Designing a nanobody against 8-oxo-dGTP diphosphatase

The target is 8-oxo-dGTP diphosphatase from Rhodobacterales, and the binder is a 117-residue nanobody.

Target sequence: MGFDGAKLALYLGDQLAVILRDDRPGLLFPGHWDLPGGGREGDETPLACALRECQEELGIAVPEEAVIWRAPFDEAGRTKWFFVARLPETATEQIVFGDEGQRWTLMAEDEFLNHPDAVPAFQDRLKVYLEGGSGEAEP

Starting nanobody: QLQLVESGGGLVQAGGSLRLSCTASGSTVVSGWFRQGPGKEREFVASIITRNGNTYYVDSVKGRFTISRDNAKNTLYLQMNSLKSEDTAVYYCAANEYSEYDEFEHWGKGTRVTVSS

Folding the sequences together gives this model.
Amino acid sequence: MGFDGAKLALYLGDQLAVILRDDRPGLLFPGHWDLPGGGREGDETPLACALRECQEELGIAVPEEAVIWRAPFDEAGRTKWFFVARLPETATEQIVFGDEGQRWTLMAEDEFLNHPDAVPAFQDRLKVYLEGGSGEAEP
Amino acid sequence: QLQLVESGGGLVQAGGSLRLSCTASGSTVVSGWFRQGPGKEREFVASIITRNGNTYYVDSVKGRFTISRDNAKNTLYLQMNSLKSEDTAVYYCAANEYSEYDEFEHWGKGTRVTVSS
């Protein structure tokens, strides 16, 4: 009944903070646009996992109050959590890119959703948020 | 548990061709081929993303090898053309079921390819 990982769609103003994955042969999804997030460590909650990864990867401490949507997703019998958070555009000044990935950027929502090199599962999960409207989803 | 079964290896002369197959027992998000030559570390050869068909190759095989999938048969292929002696290796099918992971977690037992001069 646990979870394996969490991802965060972080809006800074109208744009998503995205990370370009390393382009090393042999990685999954090399050179793809990805969202902050990763695997569970210890006994952390899904939300703590997403926020910890975001701080590690983008150097920004996203407050829990900024999270406006959450949902669990099943992949092959394993639970992954997806969170959406929104901060003002000025929060961009807080970003300090970490060591994971090639670089980060702000990407328009429609560009990410239609990007041929964005990780497809995260495009799908963001669409669920957008089609489901406001509020939280619980497992 | 995801199961991967390779076939198609064998002995072939330099300049020749072989087609490897790998059948998966379930859905994958990324699948690919690795190889391990005598006395060497296992190395990446090629991968393909199931959903969009994007492909990736190690430089030494670009233009000679083609990775593809038959989604109806849940089967991964590697077409190897213009084979060279340095392509001699055990070829392993690899796959992953999950988008959050960085590295492949499921592996076949391998199929041997020997390229003779």

The site is built largely from loops. One target loop runs through Arg21 and His32 and offers the hydrophobic pair Leu28 and Phe29. Nearby lie a charged patch of Glu75, Arg78 and Lys80, and a helix carrying Pro120 and Phe122. All structures and binding outcomes here are computed, not measured.

Each step modifies the best design so far, called the reference. Residues are numbered sequentially along each chain, without an antibody numbering scheme.

1. Is complex formation favoured or disfavoured by Y101E? Neither, by prediction, so the reference stays. Tyr101, in the binder's third variable loop (CDR3), only grazes the target. Glutamate makes a salt bridge with target Arg78, but the cost of taking both charges partly out of water may cancel the benefit.

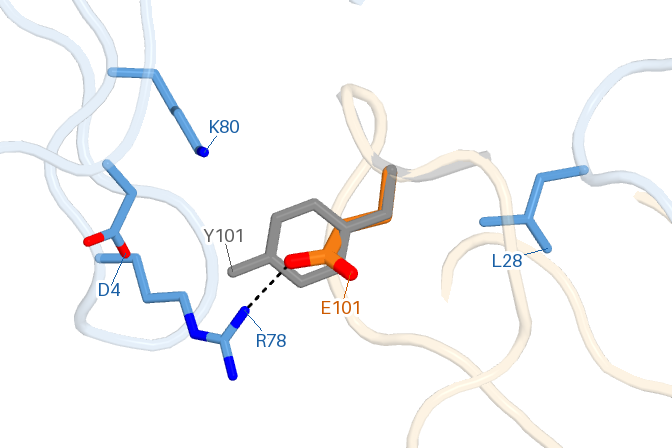
Y101E, with the old side chain in gray, the new one in orange, and target Asp4, Leu28, Arg78 and Lys80 in blue. The close-ups each come from a single predicted structure, whose polar contacts are dashed; a bond that most other predictions lack is treated as absent in the text.

2. What does Y101G do to the strength of the complex? It is predicted to strengthen it, and this becomes the reference. Glycine keeps only faint contact with target Arg21 and Leu28, so no new interaction explains the gain. The tyrosine was doing little, and glycine's backbone freedom may let CDR3 settle more comfortably.

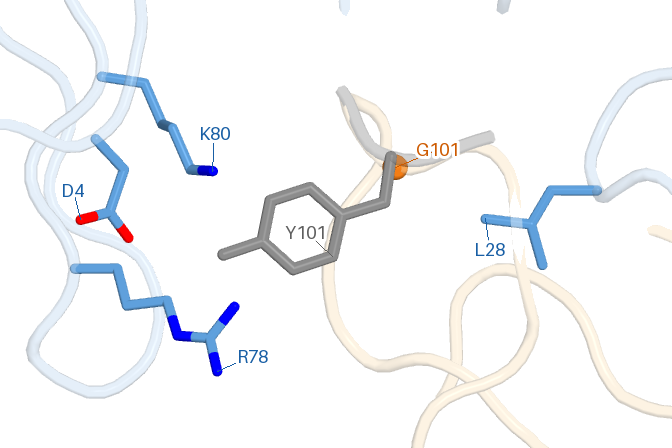
Y101G beside target Asp4, Leu28, Arg78 and Lys80.

3. Does S99M strengthen binding? No, predicted binding gets weaker, and the change is dropped. Ser99, in CDR3, rests against target Phe29 and Phe122. Methionine has a backbone hydrogen bond to target Glu75 but trades those two rings for Ala121, suggesting that the longer chain cannot sit where serine does.

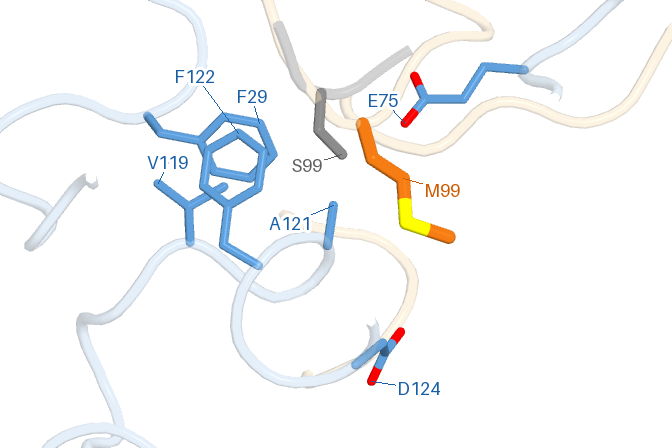
S99M among target Phe29, Glu75, Ala121 and Phe122.

4. Is the effect of S99R with D102G on affinity positive, negative or null? Strongly negative in the prediction, so neither is kept. In the reference, binder Ser99 meets the two target phenylalanines, while binder Asp102 forms a salt bridge with target Arg21 and a backbone hydrogen bond with Leu28. The variant cannot be placed reliably on the target. Crowding by arginine and loss of the acidic group are both plausible causes.

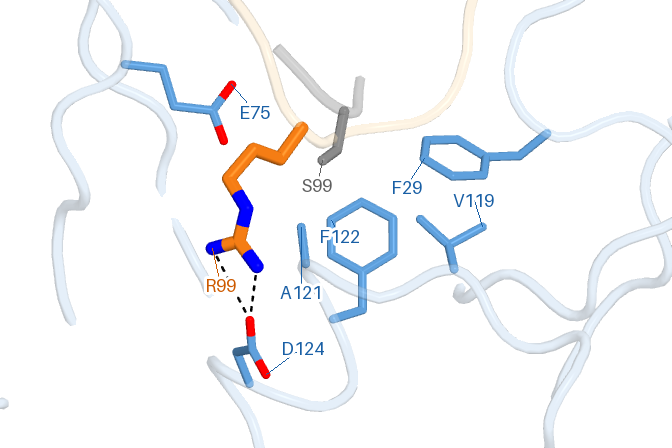
S99R with target Phe29, Glu75, Phe122 and Asp124.

5. Does E97Q improve or worsen binding? It improves modelled binding and is carried forward. This CDR3 residue lies against target Ala76 before and after, so the contacts offer no explanation. Glutamine has nearly the same shape without the charge, which may suit a spot next to target Glu75.

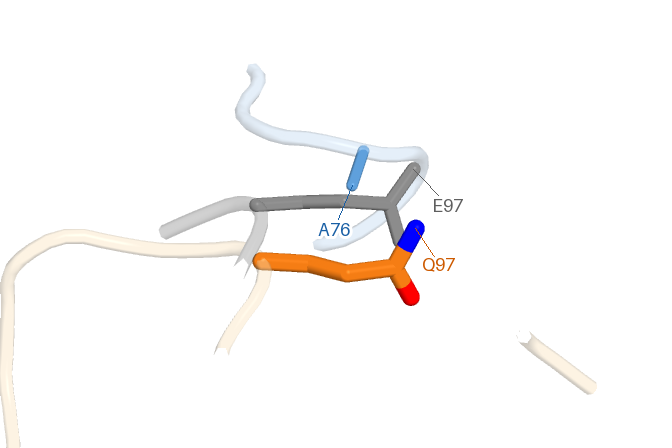
E97Q next to target Ala76.

6. How does binding fare with T50N and N96G together? It is predicted to improve, and both join the reference. Binder position 50, in CDR2, has no lasting contact with the target either way. In CDR3, glycine gives up most of Asn96's contact with target Leu28, while binder Tyr98 gains contact with target Ala76 and loses it with Lys80. The loop may be resettling, but this step alone cannot divide the credit.

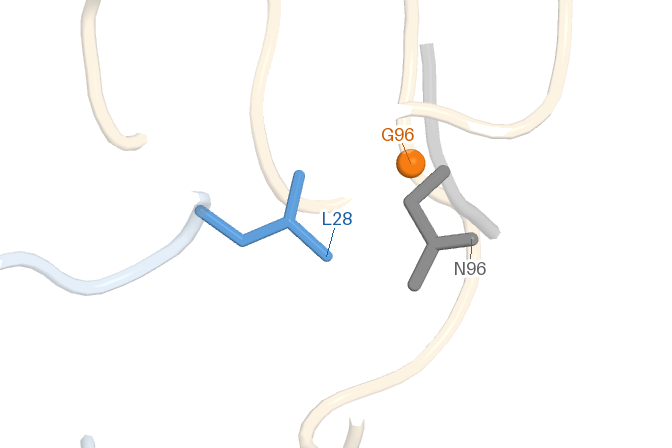
N96G next to target Leu28.

7. Is complex formation favoured or disfavoured by S31M? Favoured, by prediction, and the change is kept. Neither residue at this position, at the end of CDR1, touches the target consistently. Elsewhere, binder Tyr98 regains target Lys80, and binder Asn54 loses its hydrogen bond to target Asp117. The contacts give no clear cause, though methionine might support the loops from within the nanobody.

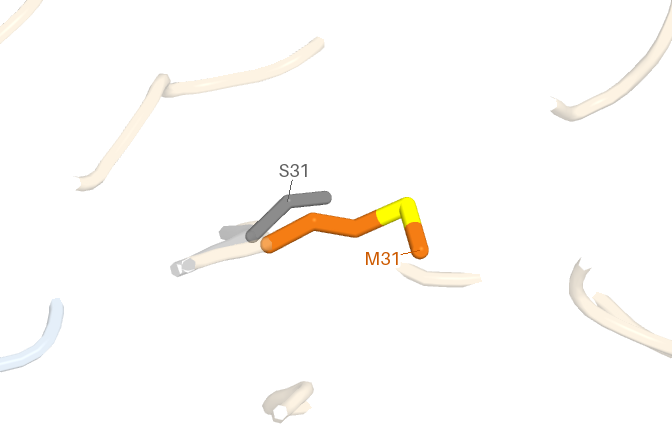
S31M, with no target residue near enough to be drawn.

8. What does S99L do to the strength of the complex? It weakens it greatly in the model and is discarded. By now, binder Ser99 makes backbone hydrogen bonds to target Arg21 and Glu75, bonds to Glu75 through its side chain too, and touches Phe122. Leucine loses all of this and merely brushes target Lys80. Binder Tyr98 also lets go of target Ala76 and Lys80, as if the extra bulk displaces the loop.

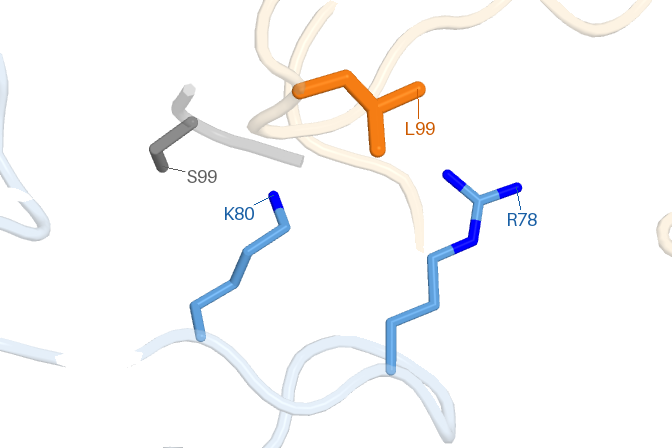
S99L, with the old binder laid onto the new pose, near target Arg78 and Lys80.

9. Does S99D strengthen binding? No, predicted binding gets much weaker, so serine stays. Aspartate preserves the backbone bonds and lies against target Phe29, Val119 and Ala121. However, it replaces a hydroxyl that bonds to target Glu75 with a negative charge close to that same acid. The lost bond and the repulsion probably outweigh the new packing.

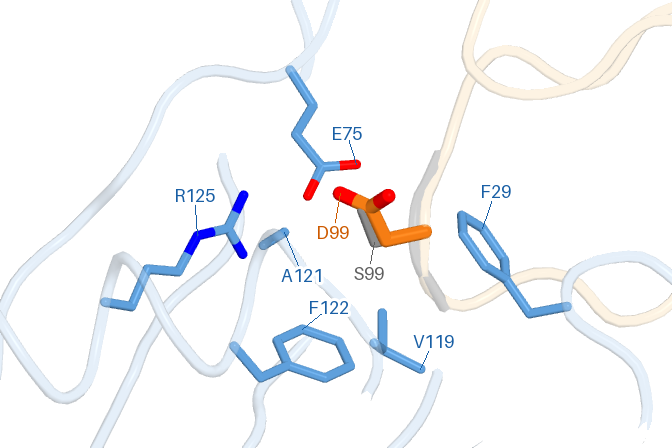
S99D among target Phe29, Glu75, Val119 and Ala121.

10. Is the effect of Y56R on affinity positive, negative or null? About null, as computed, and the reference stands. Binder Tyr56, just past CDR2, leans on target Pro30. Arginine keeps that contact and adds a hydrogen bond to Pro30's backbone and a salt bridge with target Asp23. Binder Asn54 also gains bonds to target His32 and Asp117. These polar links may do little more than replace bonds to water.

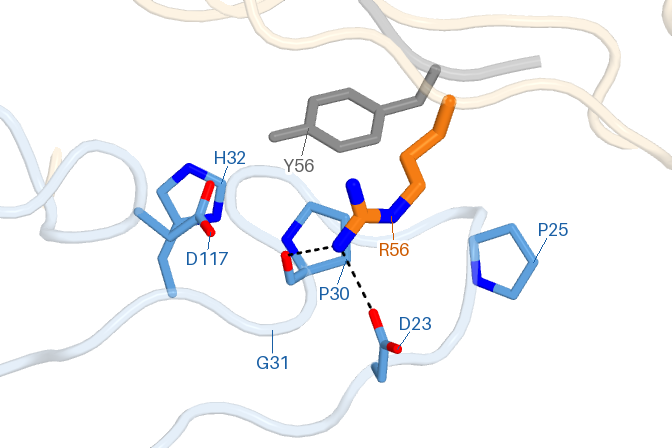
Y56R with target Asp23, Pro30, His32 and Asp117.

11. Does S99V improve or worsen binding? It sharply worsens predicted binding and is set aside. Valine retains the backbone bonds to target Arg21 and Glu75 and presses against Glu75, Ala121 and Phe122. It has no hydroxyl to offer Glu75, however, and hydrophobic contact seems a poor substitute even from a fairly small side chain.

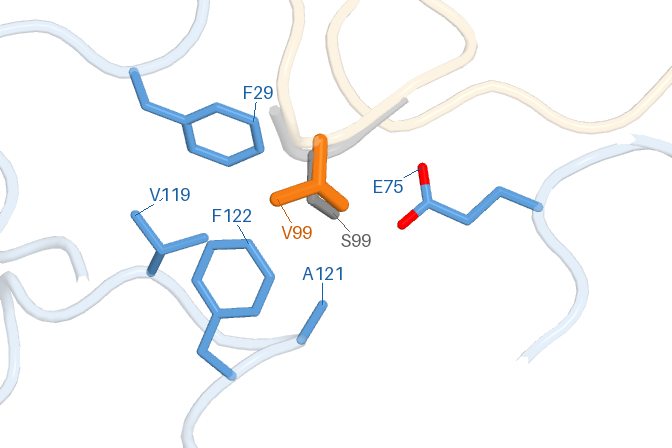
S99V among target Phe29, Glu75, Ala121 and Phe122.

12. What is the binding outcome of G96N? Binding is predicted to suffer, so glycine remains. Restoring asparagine restores packing against target Leu28, but binder Tyr98 loses target Ala76, binder Ser99 loses its backbone bond to target Arg21, and binder Phe104 leaves target Gly26. This reversal isolates one change from step 6 and indicates that Gly96 helps in itself, probably through the shape of CDR3.

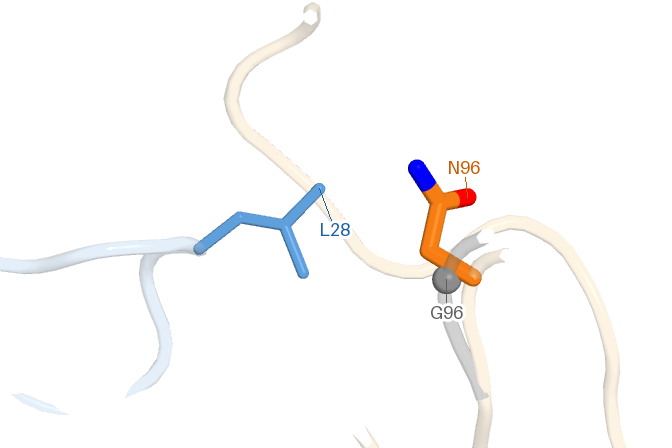
G96N next to target Leu28.

13. Is complex formation favoured or disfavoured by V30W with Q97F? Heavily disfavoured in the model, and both are dropped. Position 30, in CDR1, still meets target Leu28 and Phe29, and position 97 still meets target Ala76. Yet the backbone bonds from binder Ser99 to target Arg21 and from binder Asp102 to target Leu28 disappear, while binder Glu105 gains a salt bridge with target Arg78. Either large ring, or both, may be pushing CDR3 out of place.

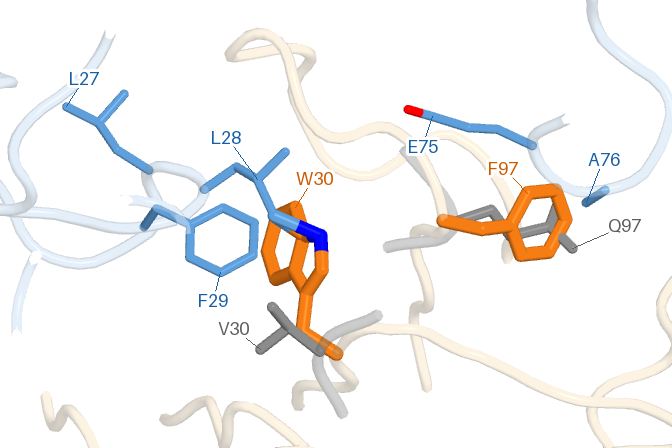
V30W and Q97F with target Leu28, Phe29, Glu75 and Ala76.

14. What does Y56N do to the strength of the complex? Nothing notable is predicted, so tyrosine stays. Asparagine exchanges target Pro30 for Pro25, touching it and hydrogen bonding to its backbone. Binder Asn54 gains the same bonds as in step 10. With three quite different residues faring alike, position 56 looks tolerant.

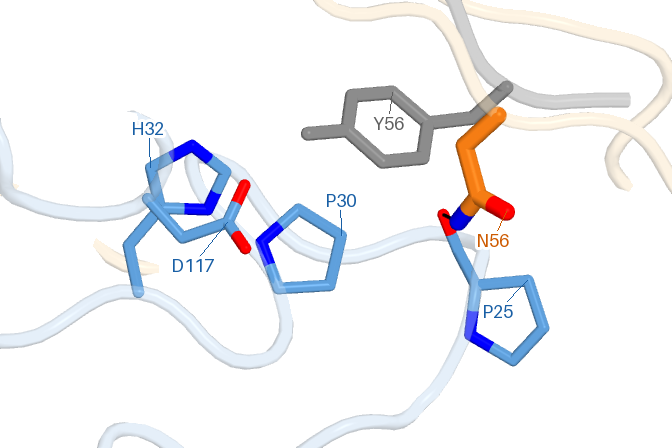
Y56N with target Pro25, Pro30, His32 and Asp117.

15. Does S99D combined with G101D strengthen binding? No, computed binding is far weaker, and the pair is discarded. Binder Asp101 keeps the backbone bond to target Arg21 that Gly101 makes in the current reference. Binder Asp99 loses serine's bonds to target Glu75 and again puts a like charge beside it. S99D alone is already very damaging, so the role of G101D is unclear, beyond failing to rescue it.

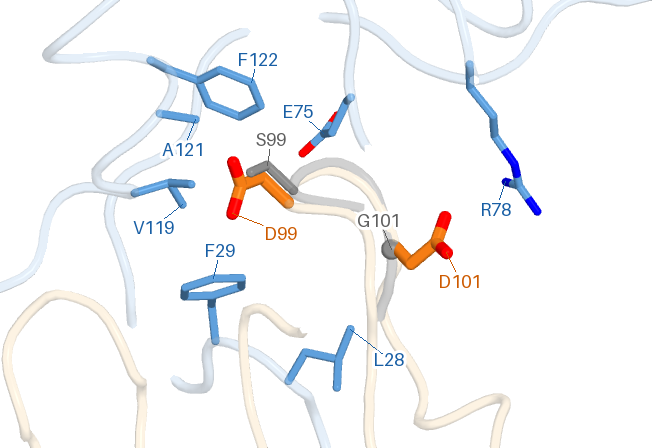
S99D and G101D with target Leu28, Phe29, Glu75, Arg78 and Phe122.

16. Is the effect of S27Y on affinity positive, negative or null? Essentially null in the prediction, leaving the reference unchanged. Ser27, in CDR1, hardly reaches target Ala76, whereas tyrosine lies against both Glu75 and Ala76. Binder Glu100 also picks up contact with target Phe122 and a salt bridge with Arg125. The contacts do not reveal why these additions bring no gain.

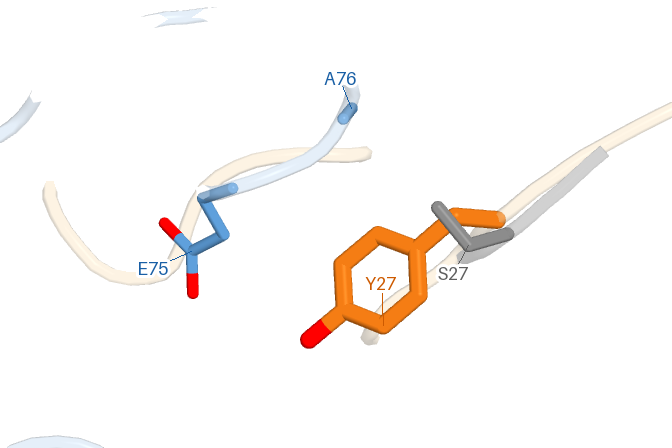
S27Y beside target Glu75 and Ala76.

17. Does V30I with Y98L improve or worsen binding? It worsens predicted binding, and neither change is kept. Binder Val30 touches target Leu28 and Phe29, but isoleucine holds only Leu28. Binder Tyr98 spans target Glu75, Ala76, Arg78 and Lys80, but leucine reaches only Glu75 and Arg78. Binder Ser99 also loses its bond to target Arg21. Poorer fit at either changed position could be responsible.

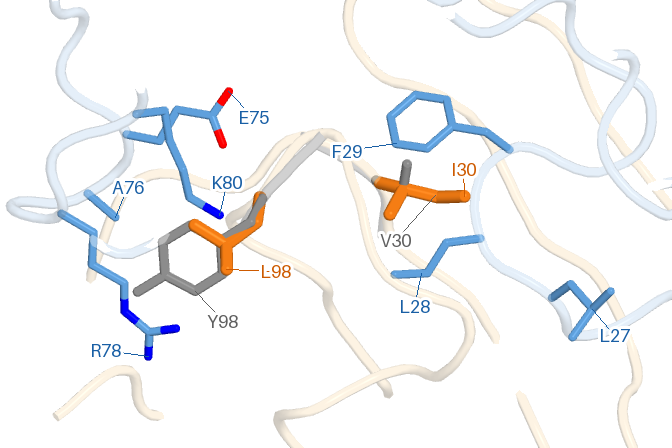
Y98L and V30I with target Leu28, Phe29, Glu75, Ala76, Arg78 and Lys80.

The best design overall is the reference from step 7, carrying S31M, T50N, N96G, E97Q and Y101G. It is predicted to bind far better than the starting nanobody, and its interface is modelled with confidence.

Final sequence: QLQLVESGGGLVQAGGSLRLSCTASGSTVVMGWFRQGPGKEREFVASIINRNGNTYYVDSVKGRFTISRDNAKNTLYLQMNSLKSEDTAVYYCAAGQYSEGDEFEHWGKGTRVTVSS

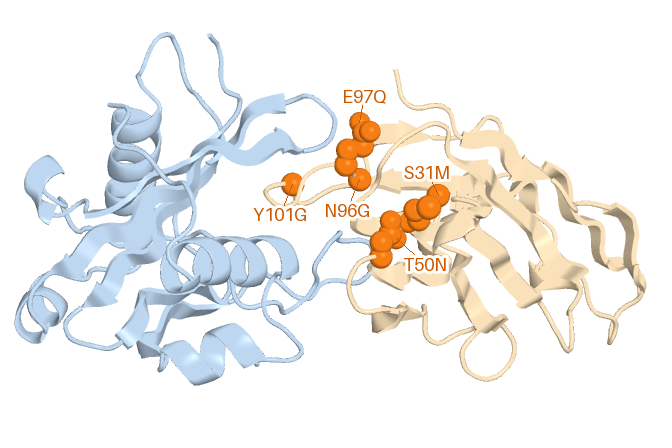
The final complex, with the target in pale blue, the binder in pale orange, and side chains that differ from the start as orange spheres.

Against this target, the predictions favour a closely seated CDR3 with serine at binder position 99, apparently because it is small and can donate a hydrogen bond to target Glu75. Around it, binder Tyr98 lays a broad ring across the charged patch, and binder Asp102 pairs its charge with target Arg21 and its backbone with Leu28. Hydrophobic binder residues, including Val29, Val30, Ile49 and Phe104, cover target Leu28 and Phe29, while binder Arg51 pairs with target Asp124. These supporting roles are read from the modelled contacts, since none of those residues is changed alone.

The predictions also favour glycine at binder positions 96 and 101, neutral glutamine over glutamate at 97, and methionine at 31, while the contribution of Asn50 is unresolved. They disfavour hydrophobic, bulky or acidic residues at 99, large rings at 30 and 97 together, and the pairing of Ile30 with Leu98. Extra contacts from positions 27 and 56 bring no clear predicted benefit, so preserving the fit and hydrogen bonds of CDR3 appears to matter more than enlarging the interface.